# Side-chain swaps in a minibinder for an archaeal PadR regulator

The target was an archaeal transcriptional regulator of the PadR family, or possibly one domain of it.

Target sequence: MRGFLSFLILWLLNKKPMNGAELASEIEKRKGFRPNPGTIYPALKELTIKKVIIIKAGNGNRKIYTITPNGKEELEIAKAIFLKTFYDVISK

The binder was a helical miniprotein of 65 residues.

Starting sequence: DNDFDELFELFFRLLRNGRFIRLIAASTVRRSPRTIDRIRNFFSIFAGDEQAERFRRDIRRLRRQ

The site on the target was mostly helical. It included a hydrophobic surface formed by Phe4, Phe7, Leu10, Ile77, Ala78, Ile81, Phe82 and Phe86, along with charged residues such as Lys31, Lys50, Glu73, Glu74 and Lys84.

All structures and binding effects described here were computed, not measured at the bench. Each mutant was made from and compared with the reference, meaning the best design up to that point.

## 1. Glu53 to Arg

Swapping Glu53 for Arg increased predicted affinity greatly. Neither side chain, in the binder's fourth helix, made a steady contact with the target. Elsewhere, binder Asn41 began to touch and hydrogen-bond to target Glu74. The charge reversal may have acted indirectly, but the contacts did not establish how. This mutant became the reference.

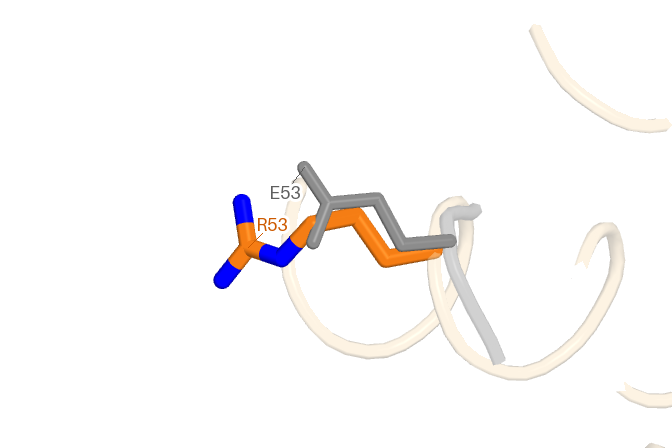
Glu53 to Arg, with the old side chain gray and the new one orange; target residues, blue in these close-ups, are too distant to appear here. These views use one predicted model apiece and draw its polar contacts as dashes; the discussion ignores those that don't recur across predictions.

## 2. Arg13 to Glu, Asn41 to Leu and Phe42 to Val

Changing Arg13 to Glu, Asn41 to Leu and Phe42 to Val was computed to be very unfavorable. No reliable binding arrangement emerged. In the reference, Arg13 in the first helix had rested against target Met1. In the third helix, Asn41 had hydrogen-bonded to target Glu74, while Phe42 covered target Ile77, Ala78 and Ile81. Leucine cannot form that side-chain hydrogen bond and valine fills much less space, but the separate effects were unknown.

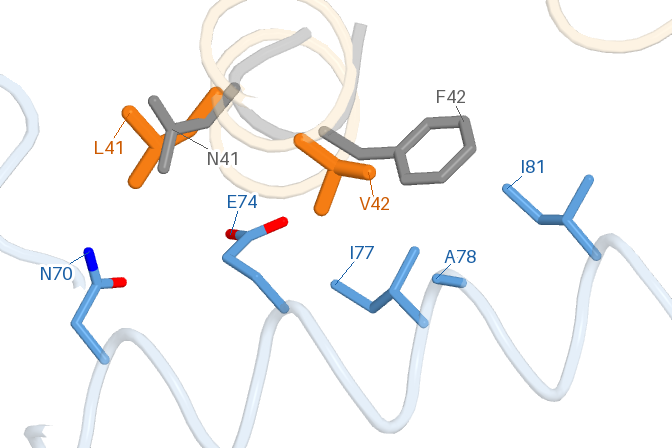
Phe42 to Val and Asn41 to Leu, laid onto the earlier pose, with target Asn70, Glu74, Ile77, Ala78 and Ile81.

## 3. Phe20 to Thr

Predicted affinity fell sharply when Phe20 became Thr. The ring, in the second helix, had leaned against target Thr85, and without it the binder could not be placed with confidence. A small polar side chain probably covered this spot poorly, although the ring may also have supported the binder's own fold.

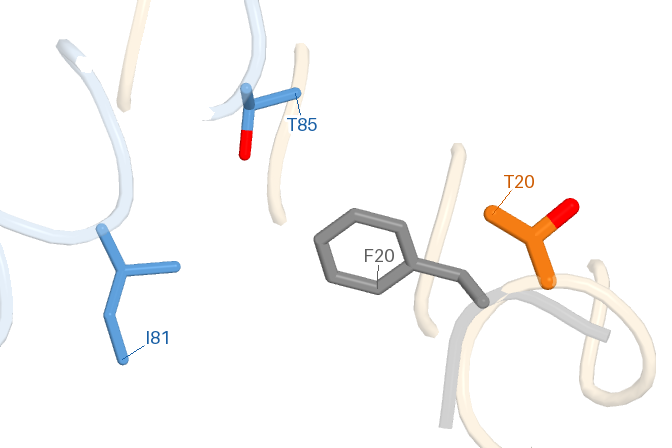
Phe20 to Thr, laid onto the earlier pose, near target Ile81 and Thr85.

## 4. Phe12 to Tyr

The Phe12 to Tyr swap was predicted to destabilize the complex severely. From the first helix, Phe12 had nestled against target Gly3, Phe4 and Phe7; the mutant had no dependable docking position. Tyrosine adds only a hydroxyl, which suggested a close, nonpolar fit with little room for an extra polar group.

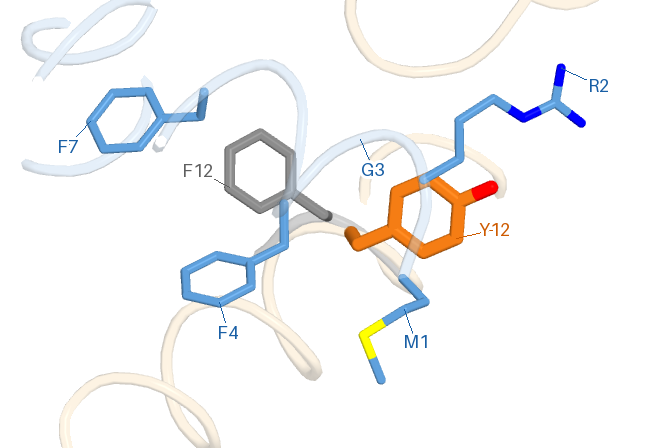
Phe12 to Tyr beside target Met1, Arg2, Gly3, Phe4 and Phe7.

## 5. Phe42 to Glu

Replacing Phe42 with Glu was computed to be highly unfavorable. The binder's placement became uncertain. Phe42 had made a backbone hydrogen bond to target Glu74, which glutamate could in principle keep, so the likelier problem was the side chain. It offered a negative charge to the greasy patch of target Ile77, Ala78 and Ile81, next to the already acidic Glu74.

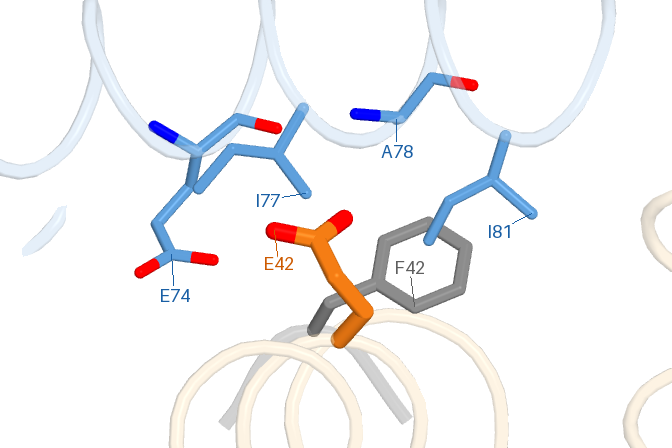
Phe42 to Glu with target Glu74, Ile77, Ala78 and Ile81.

## 6. Asp5 to Glu

Lengthening Asp5 to Glu decreased predicted affinity. In the reference, this first-helix aspartate only grazed target Phe4, Arg30 and Lys31. Glutamate reached far enough to lie against Phe4 and form a salt bridge with Lys31, but binder Phe46 lost touch with target Ala78. A gain at the edge may have disturbed more valuable packing in the middle.

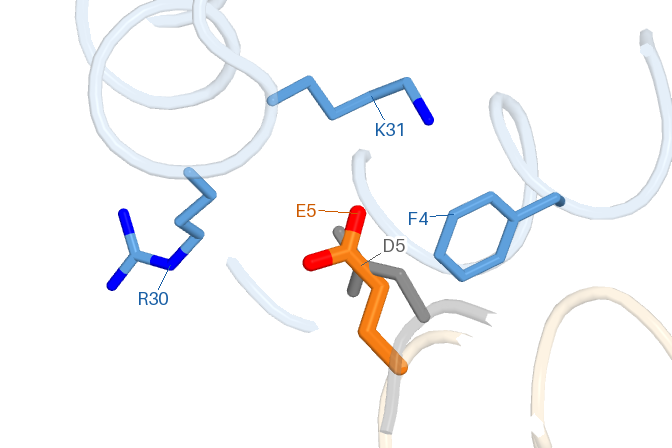
Asp5 to Glu near target Phe4, Arg30 and Lys31.

## 7. Ser27 to Asp

Changing Ser27 to Asp was predicted to stabilize the complex. The serine, in the second helix, had no lasting target contact, whereas aspartate formed a salt bridge with target Lys84. The swap probably helped by supplying a complementary charge without giving up an existing interaction. The reference now carried Asp27 and Arg53.

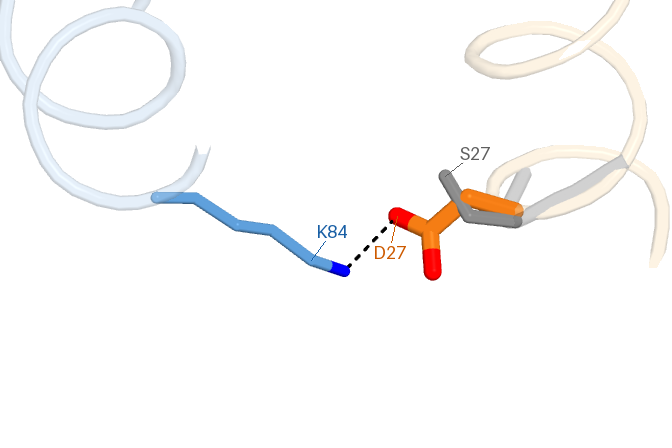
Ser27 to Asp with target Lys84.

## 8. Asp1 to Ser, Arg38 to Lys and Asp58 to Ala

Together, Asp1 to Ser, Arg38 to Lys and Asp58 to Ala increased predicted affinity. Position 1, at the chain's tip, and position 58, in the fourth helix, had no steady target contact before or after. In the third helix, Lys38 kept arginine's hydrogen bond to target Asn70, its packing against Glu73 and Ile77, and its salt bridge to Glu73, but lost the bridge to Glu74. These contacts did not explain the gain, and no single swap could be credited. All three joined the reference.

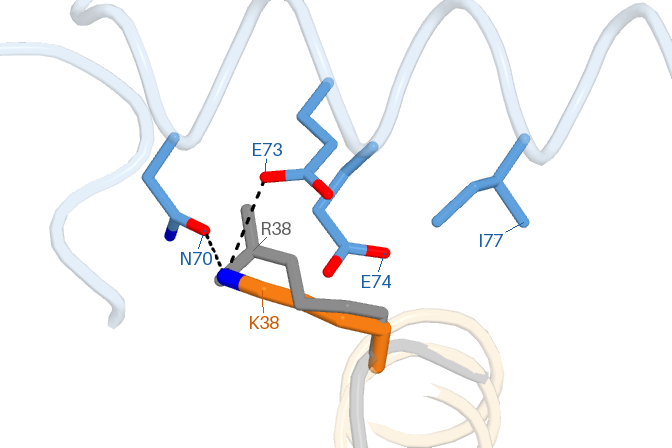
Arg38 to Lys among target Asn70, Glu73, Glu74 and Ile77.

## 9. Leu7 to Ala, Ser44 to Thr and Phe46 to Gln

A large drop in predicted affinity followed from Leu7 to Ala, Ser44 to Thr and Phe46 to Gln. The binder docked differently, with none of the new residues steadily engaged. Leu7, in the first helix, had touched target Phe82 and Phe86. In the third helix, Ser44 had hydrogen-bonded to target Lys50, and Phe46 had sat among target Ser6, Phe7, Leu10 and Ala78. Removing hydrophobic bulk from two helices at once was a plausible cause.

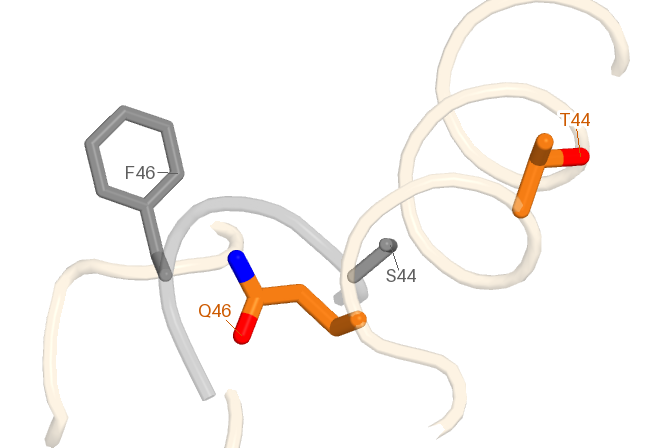
Phe46 to Gln and Ser44 to Thr, with the old binder laid onto the new pose and no target residue close enough to draw.

## 10. Phe8 to Asn, Phe46 to Met and Asp49 to Ser

Combining Phe8 to Asn, Phe46 to Met and Asp49 to Ser was computed to be strongly unfavorable. No trustworthy complex was obtained. Phe8, in the first helix, had joined an aromatic cluster with target Phe4, Phe7 and Phe82, a poor setting for polar asparagine. Methionine kept position 46 hydrophobic but without a ring. In the fourth helix, serine removed a charge that had paired with target Lys50, though it had also lain near the like-charged target Glu46. Any of these could have contributed.

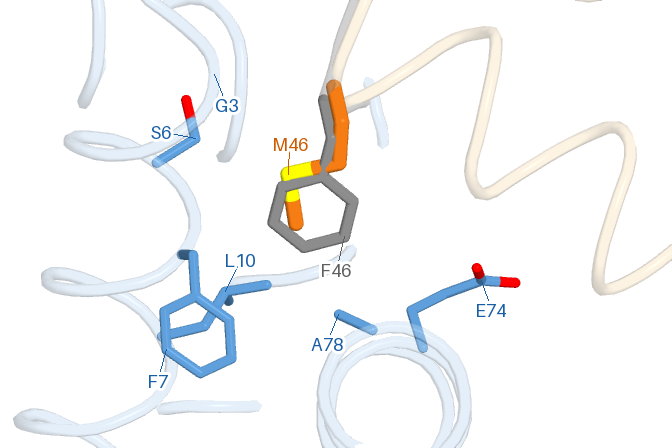
Phe46 to Met with target Gly3, Ser6, Phe7, Leu10, Glu74 and Ala78.

## 11. Leu7 to Ala, Arg34 to Pro and Ile39 to Val

The mutant with Leu7 to Ala, Arg34 to Pro and Ile39 to Val was predicted to form a far less stable complex. Its orientation changed, and Ala7 made none of leucine's contacts with target Phe82 and Phe86. In the third helix, Arg34's salt bridge to target Glu73 gave way to a proline that just brushed target Thr85. Ile39 had skimmed target Ile77 and Ile81, whereas Val39 met target Phe86 and Val89. That new packing probably reflected the relocated binder more than any merit of valine.

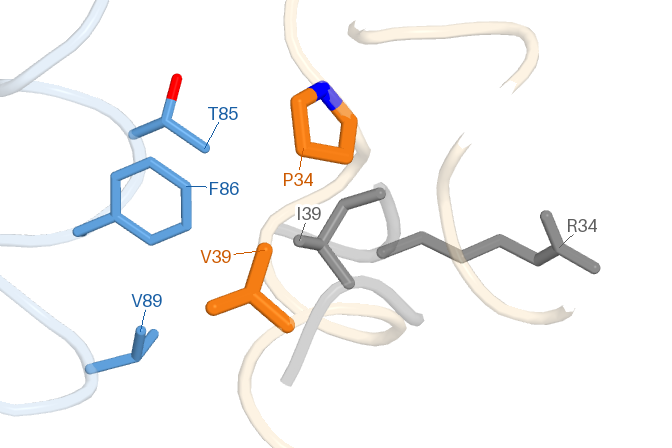
Ile39 to Val and Arg34 to Pro, with the old binder laid onto the new pose, near target Thr85, Phe86 and Val89.

## 12. Phe42 to Trp, Ser44 to Asp and Ile45 to His

Predicted affinity decreased steeply with Phe42 to Trp, Ser44 to Asp and Ile45 to His. The binder settled in another position, where none of these third-helix residues held onto the target. Gone were Phe42's hydrophobic contacts, Ser44's hydrogen bonds to target Lys50, and Ile45's packing against target Lys50, Val52 and Glu74. Tryptophan may have been too bulky and histidine too polar, but the swaps were not separated.

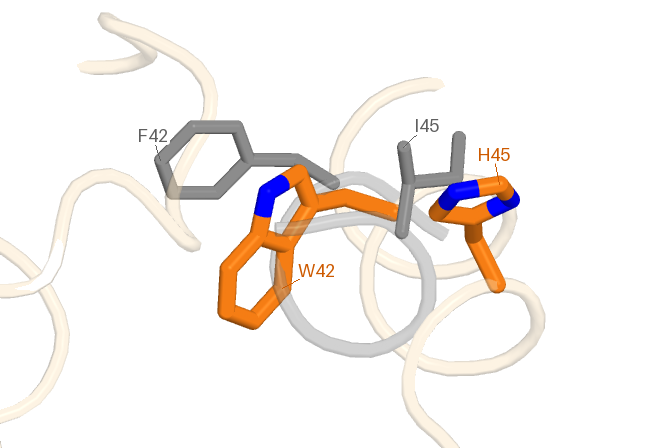
Phe42 to Trp and Ile45 to His, with the old binder laid onto the new pose and no target residue near enough to show.

## 13. Leu7 to Phe, Glu9 to Tyr and Phe12 to Leu

Swapping Leu7 to Phe, Glu9 to Tyr and Phe12 to Leu was computed to be unfavorable. In the first helix, the new Phe7 kept contact with target Phe82 and Phe86 and added Val89. Tyr9 still touched target Phe4 and reached Met1, but lost glutamate's salt bridge to Lys31. Leu12 retained target Gly3 and Phe4 while trading Phe7 for Met1. Elsewhere, binder Phe4 met target Phe82, and binder Ile45 slipped off target Lys50. The added packing apparently did not repay the losses.

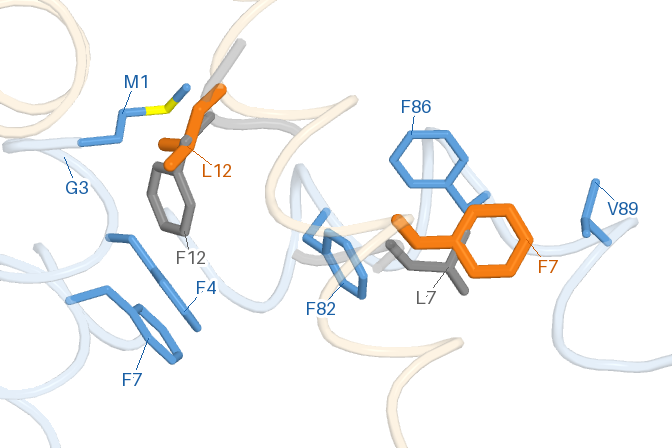
Phe12 to Leu and Leu7 to Phe with target Met1, Gly3, Phe4, Phe7, Phe82, Phe86 and Val89.

## 14. Phe46 to Leu

On its own, Phe46 to Leu was predicted to destabilize the complex greatly. The binder shifted, and leucine lay against target Phe4 and Phe82 instead of the pocket formed by Ser6, Phe7, Leu10 and Ala78. Consistent with the glutamine and methionine mutants, this suggested that the pocket needed the size and flat shape of a ring.

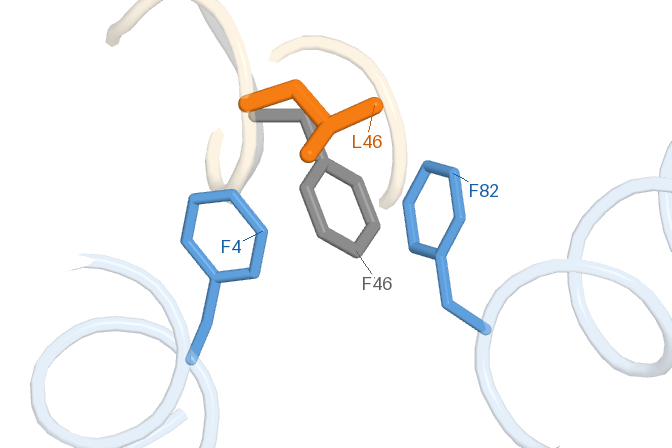
Phe46 to Leu, with the old binder laid onto the new pose, beside target Phe4 and Phe82.

## 15. Phe8 to Leu

Turning Phe8 into Leu caused a large decrease in predicted affinity. Leucine still touched target Phe7 and Phe82 and gained Trp11, but lost Phe4. Neighboring binder Glu9 also let go of target Phe4 and Lys31, while binder Phe4 reached target Phe82. The ring at position 8 therefore seemed to seat the first helix in a way that a smaller hydrophobic group could not.

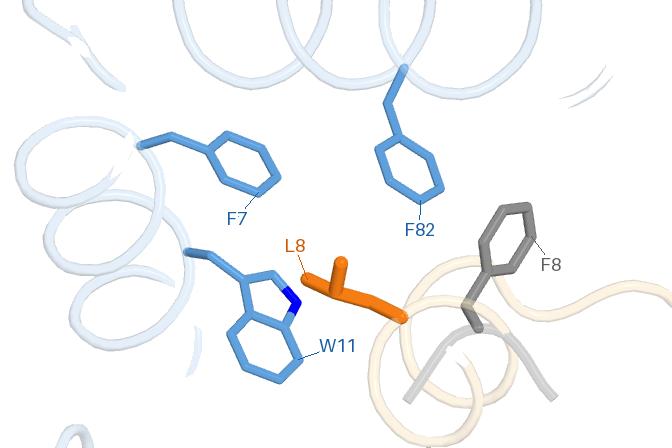
Phe8 to Leu, with the old binder laid onto the new pose, near target Phe7, Trp11 and Phe82.

## 16. Phe8 to Arg, Phe11 to Trp and Asp49 to Tyr

Phe8 to Arg, Phe11 to Trp and Asp49 to Tyr were together computed to be very unfavorable. The binding geometry was left unresolved. Arginine brought a charge to the aromatic cluster, and tyrosine removed the charge that had paired with target Lys50. Tryptophan enlarged a first-helix residue that had fitted against target Ile81, Phe82 and Phe86. Because every swap at position 8 had accompanied a large predicted loss, arginine alone might have sufficed.

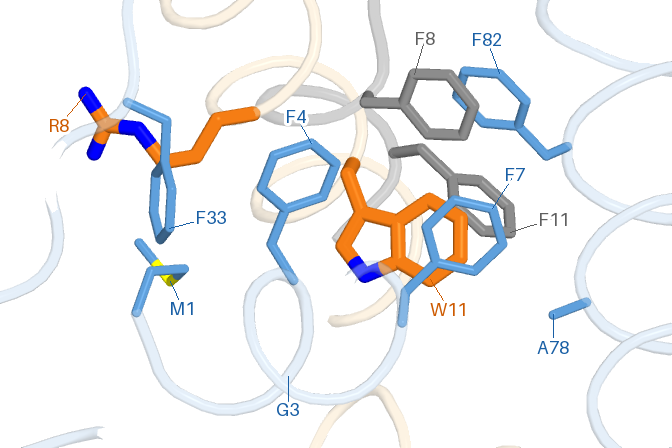
Phe11 to Trp and Phe8 to Arg with target Met1, Gly3, Phe4, Phe7, Phe33, Ala78 and Phe82.

## What this target wants from a binder

The best design was mutant 8, carrying Asp1 to Ser, Ser27 to Asp, Arg38 to Lys, Glu53 to Arg and Asp58 to Ala. Its interface was modelled with confidence, and its predicted affinity was far above that of the starting design.

Final sequence: SNDFDELFELFFRLLRNGRFIRLIAADTVRRSPRTIDKIRNFFSIFAGDEQARRFRRAIRRLRRQ

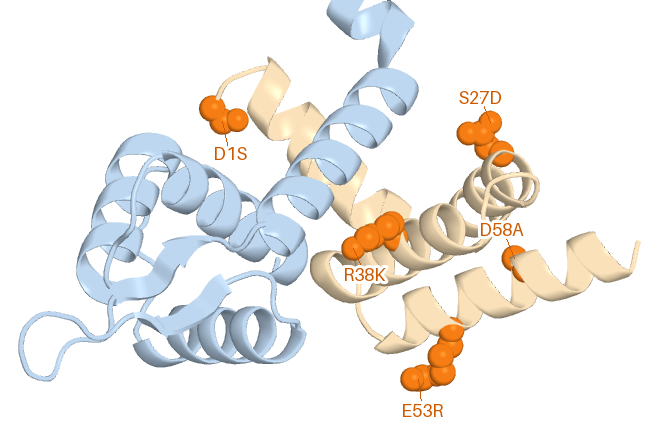
The final complex, with the target pale blue, the binder pale orange and side chains that differ from the start shown as orange spheres.

The predictions favored keeping phenylalanine at binder positions 8, 12, 20, 42 and 46, each supported by a single swap. Phe8 and Phe12 met the aromatic cluster around target Phe4 and Phe7, Phe46 filled the pocket by target Leu10, Phe42 covered target Ile77 and Ile81, and Phe20 rested on target Thr85. Binder Leu7, Phe11 and Ile45 extended this hydrophobic face, though they were changed only in combinations.

Around that core, the predictions favored complementary charges, most clearly an acid at binder position 27 facing target Lys84. The best design also paired binder Glu9 with target Lys31, binder Arg34 and Lys38 with target Glu73, and binder Ser44 and Asp49 with target Lys50. Arginine was favored at position 53 despite having no steady target contact.

The changes to avoid, by these predictions, were shrinking the core rings, even to leucine, giving them polar or charged groups, and gaining an edge contact at the expense of central packing.